Client: The target is a thioesterase from Litoribrevibacter: MHIYRTQVTDQDLDHNHHVNNVVYIQWMQNAAEDHGQTAGIIELSDKDNGTWFVREHNIVYKQPAMPGDEVMIETWIENIKGFQSLRKYEIKRTSDQVLLASAYTNWVYVDKDQGKPKKIPAEFKNMFNCPA

The starting minibinder is: SFLFAGYNYELLRERRKGDLTLRLYRYEQRGRDRYLLLITDENGHVRETVFMSDRDDAYRAFNQ

This is the structural model for those sequences.
Amino acid sequence: MHIYRTQVTDQDLDHNHHVNNVVYIQWMQNAAEDHGQTAGIIELSDKDNGTWFVREHNIVYKQPAMPGDEVMIETWIENIKGFQSLRKYEIKRTSDQVLLASAYTNWVYVDKDQGKPKKIPAEFKNMFNCPA
Amino acid sequence: SFLFAGYNYELLRERRKGDLTLRLYRYEQRGRDRYLLLITDENGHVRETVFMSDRDDAYRAFNQ
């Protein structure tokens, strides 16, 4: 499990003074990039001539985030199957640990030159600490 | 619905599922079609969003 922290700013708000839902996608992308960088996945993907595309993001909103909230994103790779990886997220308010949203991303691993899906190297499972 | 700056959202489908309203949109990102399934409750609050790159996935998700 990887932890990424960010803070709600006034620029994140919609006209109803709630966090704009598109901001959640940005937080998820930042958390995934931070995890991939820290685990060495970005470097190994480049060496394998692979890149990652988003097939799907799904976000279920539980409670609103408010201005000034610190947000903690817990993220992990749930499974890796062939050329797909399922990343899950729990997005929590740090002050009271309330679950604000739960989410997932379906990632597809693609060969940079051919632009076609390719098998995720087996060593990536260990680097993400993903169950077999 | 909520606002996404810089994108023109085209409504493709709309239906009710209990007290929820499901709306499927198409928009263009960097020359490619993208799909958004937006699920709101009876008060208009957003409960779920699904962003998808594949048209068949989008209609499948909408029909569930």

Consultant: All structures and binding effects here are computed from modelled interfaces, not measured.

Client: What do L3F, A5H, F51I and A61R do together? Of these binder residues, only Phe51 in strand 4 steadily touches the target, at Ile25 and His57.

Consultant: The variant outperforms the start in silico and becomes the running best. Ile51 keeps that packing and the backbone hydrogen bond to His57. The binder's Arg61 forms a salt bridge with target Glu56, His5 bonds to the backbone of target Gln11, and Phe3 finds no steady partner. The new polar contacts may help, but no mutation is isolated.

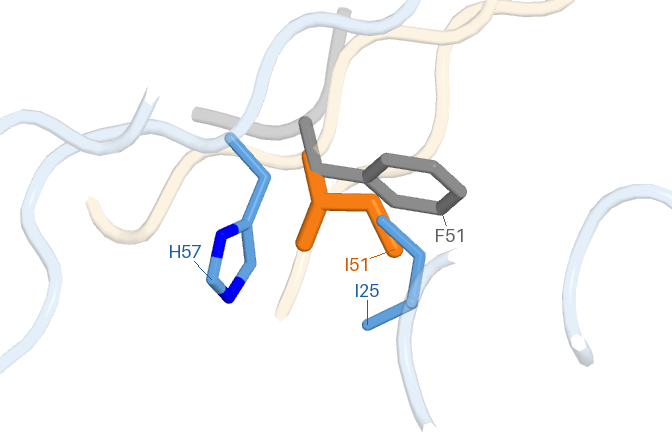
F51I beside target Ile25 and His57, with the old side chain gray, the new one orange and target residues blue. Here and below, any dashes link polar atoms that lie close in one sampled model; only those that persist from model to model count as bonds in the text.

Client: And V46A? This loop valine rests against target Asn21 and Tyr61.

Consultant: It is predicted to be beneficial and is carried forward. Alanine keeps Tyr61 and releases Asn21, while the binder's Phe4 and Tyr9 gain contacts with target Asp12 and Val22, respectively. A smaller side chain may let the binder settle more comfortably.

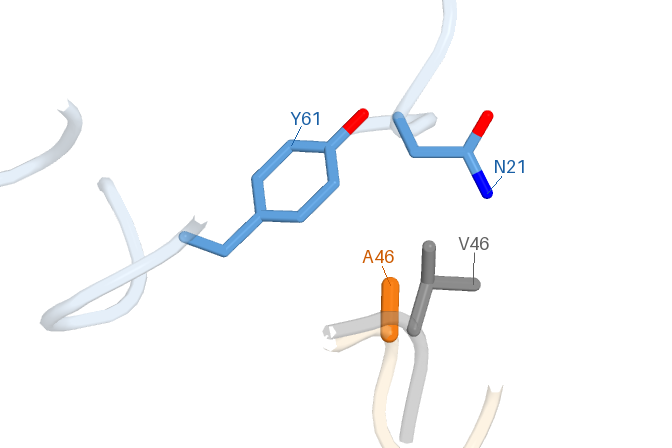
V46A with target Asn21 and Tyr61.

Client: What about T49I? In strand 4, Thr49 pairs with the backbone of target Ile59, packs against Ile59 and Tyr61, and hydrogen-bonds to Tyr61.

Consultant: It scores below the running best. Isoleucine keeps the backbone pairing and lies against target Asn21 and Tyr61, but has no hydroxyl to bond with. In this setting, the new packing apparently fails to repay the lost contacts.

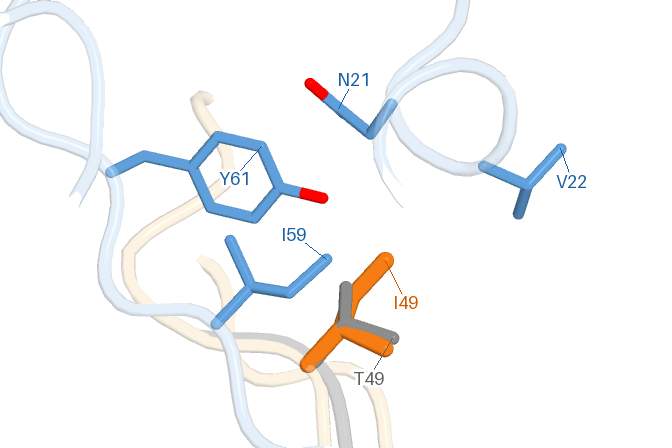
T49I with target Asn21, Val22, Ile59 and Tyr61.

Client: How does G6N fare, at a loop glycine with no steady target contact?

Consultant: It is predicted to be neutral and is not kept. Asn6 finds no partner either, but the binder's N-terminus rearranges: Ser1 and Phe2 engage target Asn21, while Phe4 leaves target Asp12, Asn20 and Val23. Gains and losses may cancel.

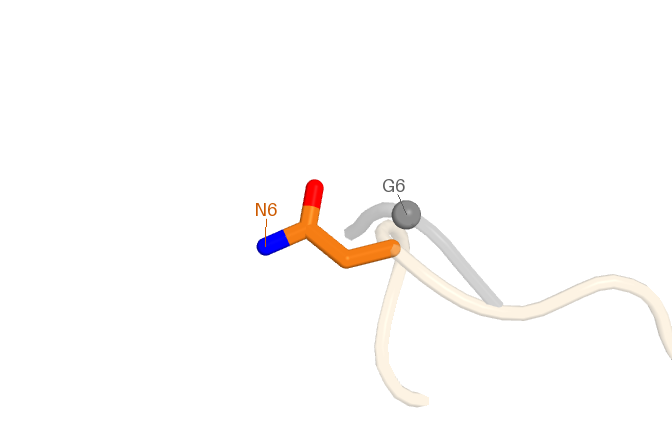
G6N, with the old binder overlaid on the new pose and no target residue near enough to draw.

Client: Take Q29E, R47M and I51L. The binder's Gln29 grazes target Gln29, Arg47 pairs with the backbone of target Tyr61, and Ile51 contacts target Ile25 and His57.

Consultant: The set is predicted to be tolerated, without a gain, so the running best stands. All these contacts persist, probably because backbone pairing needs no particular side chain and leucine resembles isoleucine.

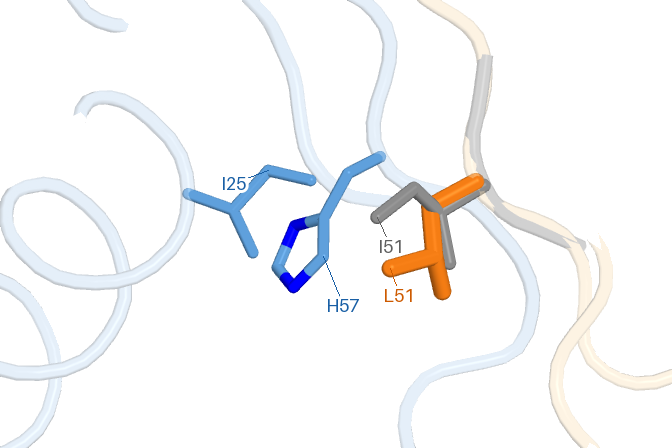
I51L with target Ile25 and His57.

Client: Suppose Q29E comes with A46Q and R47A instead? Ala46 touches target Tyr61, beside Arg47's backbone bond.

Consultant: That variant underperforms the running best in silico. The binder's Glu29 stays peripheral and Ala47 keeps the pairing. Gln46 bonds to the backbone of target Val19 and packs against Asn21 and Tyr61. Renewed bulk at 46 is a plausible cost, though the other mutations could contribute.

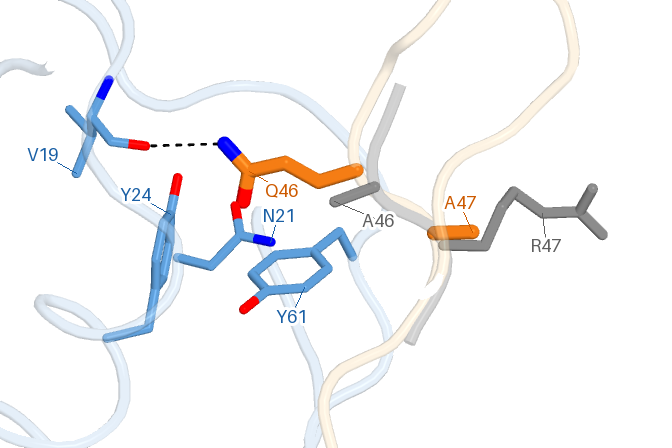
A46Q and R47A with target Val19, Asn21, Tyr24 and Tyr61.

Client: What happens with Y9T, I51A and R61Q? The old residues meet target Val22, the Ile25 and His57 patch, and Glu56, respectively.

Consultant: The combination is predicted to be severely damaging, and the binder adopts a different pose. Its Thr9 has no steady contact, Ala51 pairs with the backbones of target Ile3 and Arg5, and Gln61 only brushes that Arg5. Removing hydrophobic packing and a salt bridge together probably leaves too little to favor the original site.

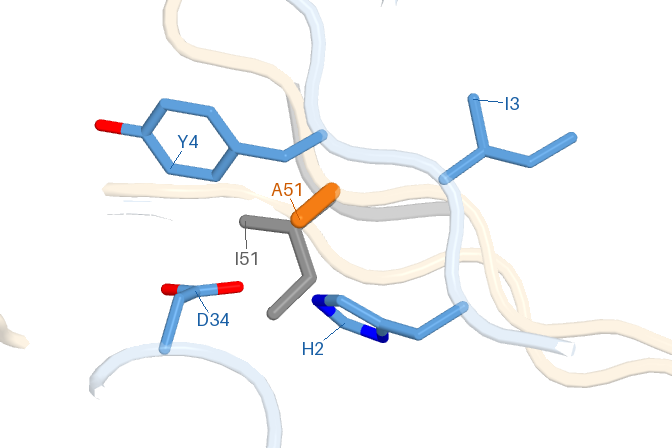
I51A with target His2, Ile3, Tyr4 and Asp34, the old binder overlaid on the new pose.

Client: And L38S, in strand 3, where leucine leans on target Asn21?

Consultant: It scores level with the running best and is set aside. Ser38 loses the contact, and the binder's Asp57 sits near the like-charged target Glu56. The leucine contact seems dispensable.

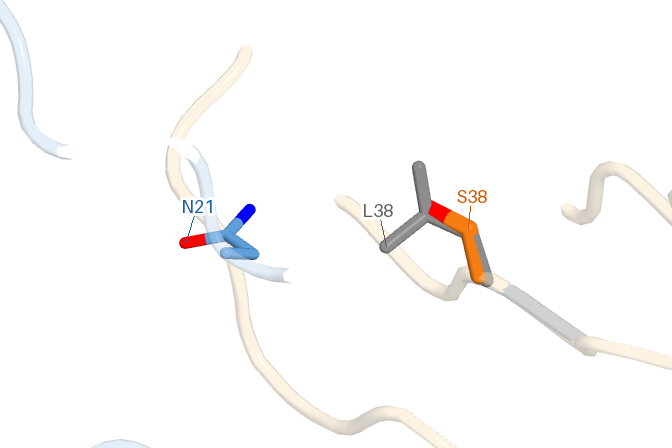
L38S with target Asn21.

Client: Consider F4Y, R34F and R47G. Phe4 contacts target Asp12, Asn20, Val22 and Val23, Arg34 bonds to the backbone of target Val54, and Arg47 pairs with target Tyr61.

Consultant: Together they are predicted to be deleterious. Tyr4 keeps its neighbors and adds a hydrogen bond to Asp12, Phe34 only skims Val54, and Gly47 still pairs. The lost arginine bond, or a strand loosened by glycine, could outweigh the gain.

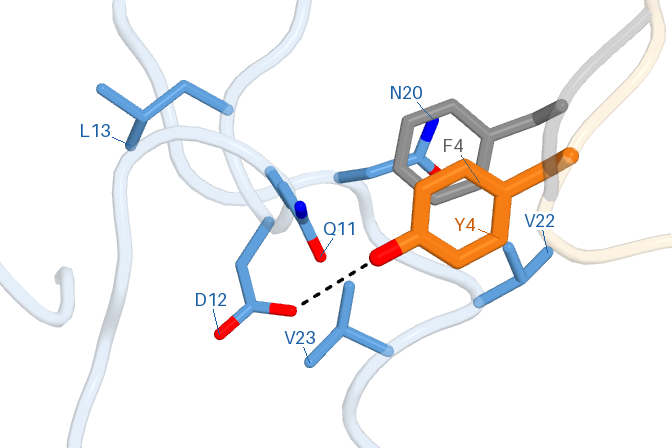
F4Y with target Gln11, Asp12, Leu13, Asn20, Val22 and Val23.

Client: What of F4H, H5S, Y9D and L38T? Besides Phe4's patch, these affect His5's bond to target Gln11, Tyr9's contact with target Val22 and Leu38's with target Asn21.

Consultant: The predicted effect is neutral, so nothing is carried forward. His4 just reaches target Asn20, and the other new residues have no steady contact. The binder's Phe2 takes up Val22, Met52 meets target Glu56 and Ser53 bonds to the backbone of target Arg55, which may compensate.

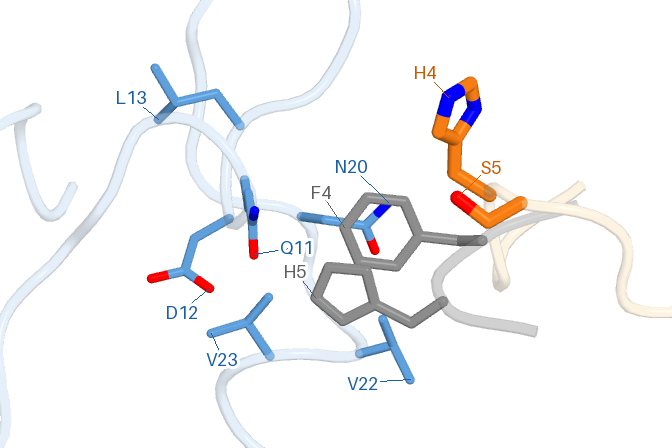
F4H and H5S with target Gln11, Asp12, Leu13, Asn20, Val22 and Val23.

Client: How about G6N, E48S and T49I together? Gly6 has no partner, Glu48 bonds to target Asn58 and touches Val60, and Thr49 engages target Ile59 and Tyr61.

Consultant: This variant scores above the running best and replaces it. Ser48 bonds to the backbone of Ile59, while Ile49 keeps its pairing and packs against Tyr61. Asn6 stays unengaged, but the binder's Ser1 and Phe2 meet target Asn21, and Phe4 trades target Asp12, Asn20 and Val23 for Ile25. Alone, G6N is neutral and T49I deleterious in the predictions, so the gain presumably comes from E48S or from the combination.

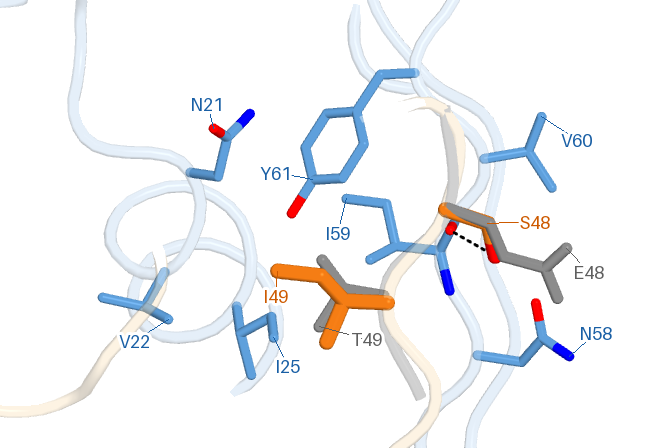
T49I and E48S with target Asn21, Val22, Ile25, Asn58, Ile59, Val60 and Tyr61.

Client: What does A46D do to the alanine that sits against target Tyr61?

Consultant: It underperforms in silico. Aspartate hydrogen-bonds to target Asn21 but gives up Tyr61. A charged group is costly to strip of water, and this spot again seems to prefer something small and nonpolar.

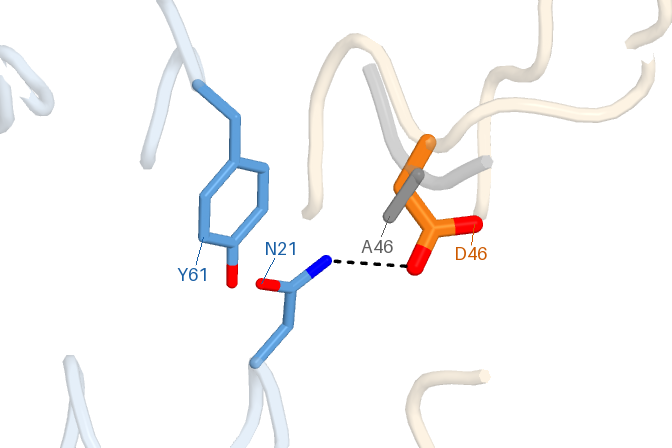
A46D with target Asn21 and Tyr61.

Client: And F4L, with the binder's Phe4 now spanning target Val22 and Ile25?

Consultant: The mutation is predicted to be deleterious. Leucine holds Val22 but loses Ile25, suggesting that the ring's reach matters in this arrangement.

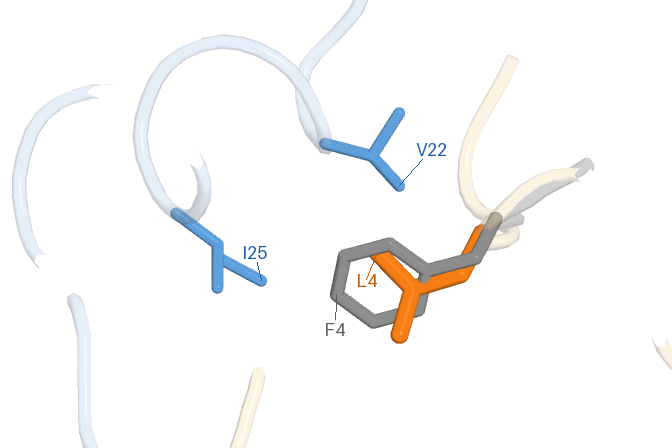
F4L with target Val22 and Ile25.

Client: Take F3M, A46N, S53L and R61H. Phe3 grazes target Val22, Ala46 touches target Tyr61, Ser53 hydrogen-bonds to the backbone of target Arg55, and Arg61 forms a salt bridge with target Glu56.

Consultant: They score far below the running best. Leu53 keeps the backbone pairing and packs against Arg55 but loses serine's side-chain bond, and His61 offers Glu56 only a hydrogen bond. The binder's Met3, Asn46 and Ile49 all press on target Asn21, which Ser1 and Phe2 leave, while Phe4 loses target Ile25. Crowding and weaker polar contacts could both contribute.

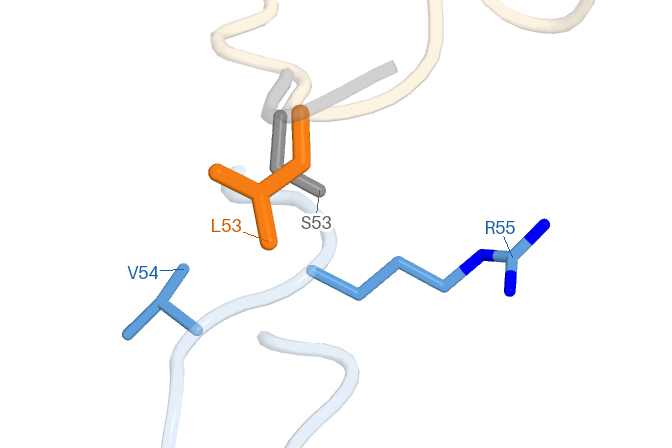
S53L with target Val54 and Arg55.

Client: What about F2H? This N-terminal phenylalanine rests on target Asn21.

Consultant: It is predicted to be damaging. His2 makes only glancing contact with target Asp14, His15 and Asn20. The binder's Ser1 also loses its pairing with Asn21, and Phe4 loses target Ile25, so Phe2 probably helps seat the whole segment.

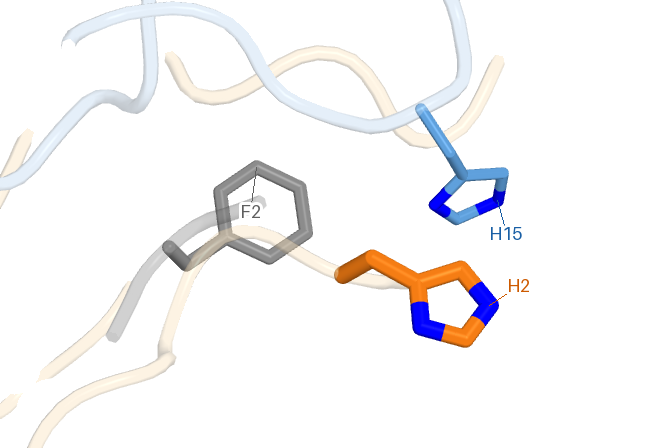
F2H with target His15, the old binder overlaid on the new pose.

Client: And F4M, H5S, S48E and I49A? Phe4 covers target Val22 and Ile25, His5 now has no steady partner, Ser48 and Ile49 bond to target Ile59, and Ile49 touches target Tyr61.

Consultant: The variant underperforms the running best in silico. Met4 retains only Val22, Ser5 stays free, Glu48 returns to target Asn58 and Val60, and Ala49 keeps its pairing but loses Tyr61. The binder's Phe2 moves onto Val22, Ile25 and Tyr61, apparently without making up for the losses.

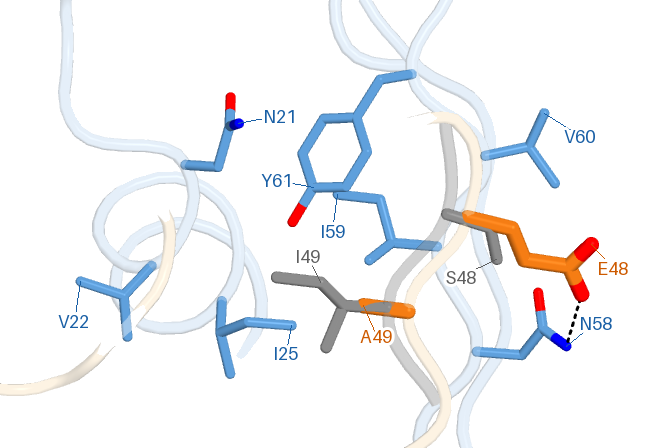
I49A and S48E with target Asn21, Val22, Ile25, Asn58, Ile59, Val60 and Tyr61.

Client: Which design comes out best overall?

Consultant: The one carrying L3F, A5H, G6N, V46A, E48S, T49I, F51I and A61R. It scores far above the start, with a confidently predicted interface. Its sequence is: SFFFHNYNYELLRERRKGDLTLRLYRYEQRGRDRYLLLITDENGHARSIVIMSDRDDAYRRFNQ

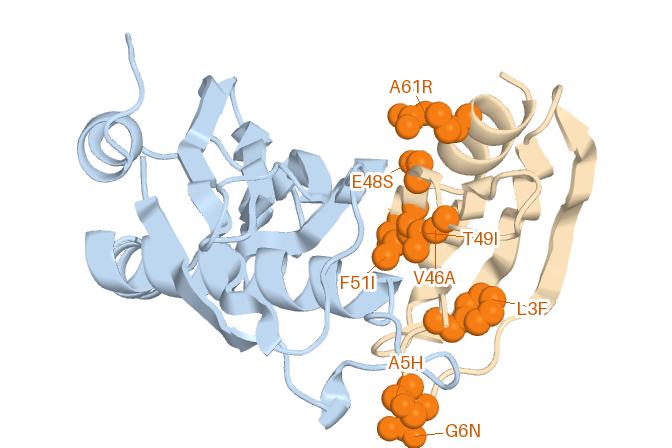
The final complex, with the target pale blue, the binder pale orange and side chains that differ from the start as orange spheres.

Client: So what does this target want from a binder?

Consultant: The predictions favor an extended strand, with binder positions 47, 49, 51 and 53 pairing with the backbones of target Tyr61, Ile59, His57 and Arg55. Position 47 tolerates methionine, while 51 suits isoleucine or leucine. Ser48 and Ile49 are favored in company with Asn6, although isoleucine alone scores below threonine.

At one end of the strand, the favored design has Arg61 facing target Glu56, Asp57 facing target Arg55, and Ser53 and Arg34 bonding to the target's backbone, though none is tested singly. At the other, the predictions favor a small alanine at 46 against target Tyr61, Phe2 against target Asn21, and Phe4 across target Val22 and Ile25.

They argue against larger or charged residues at 46, against histidine at 2 or leucine at 4 in the final arrangement, and against stripping hydrophobic packing and the salt bridge together. An added hydrogen bond is no guarantee of better predicted binding.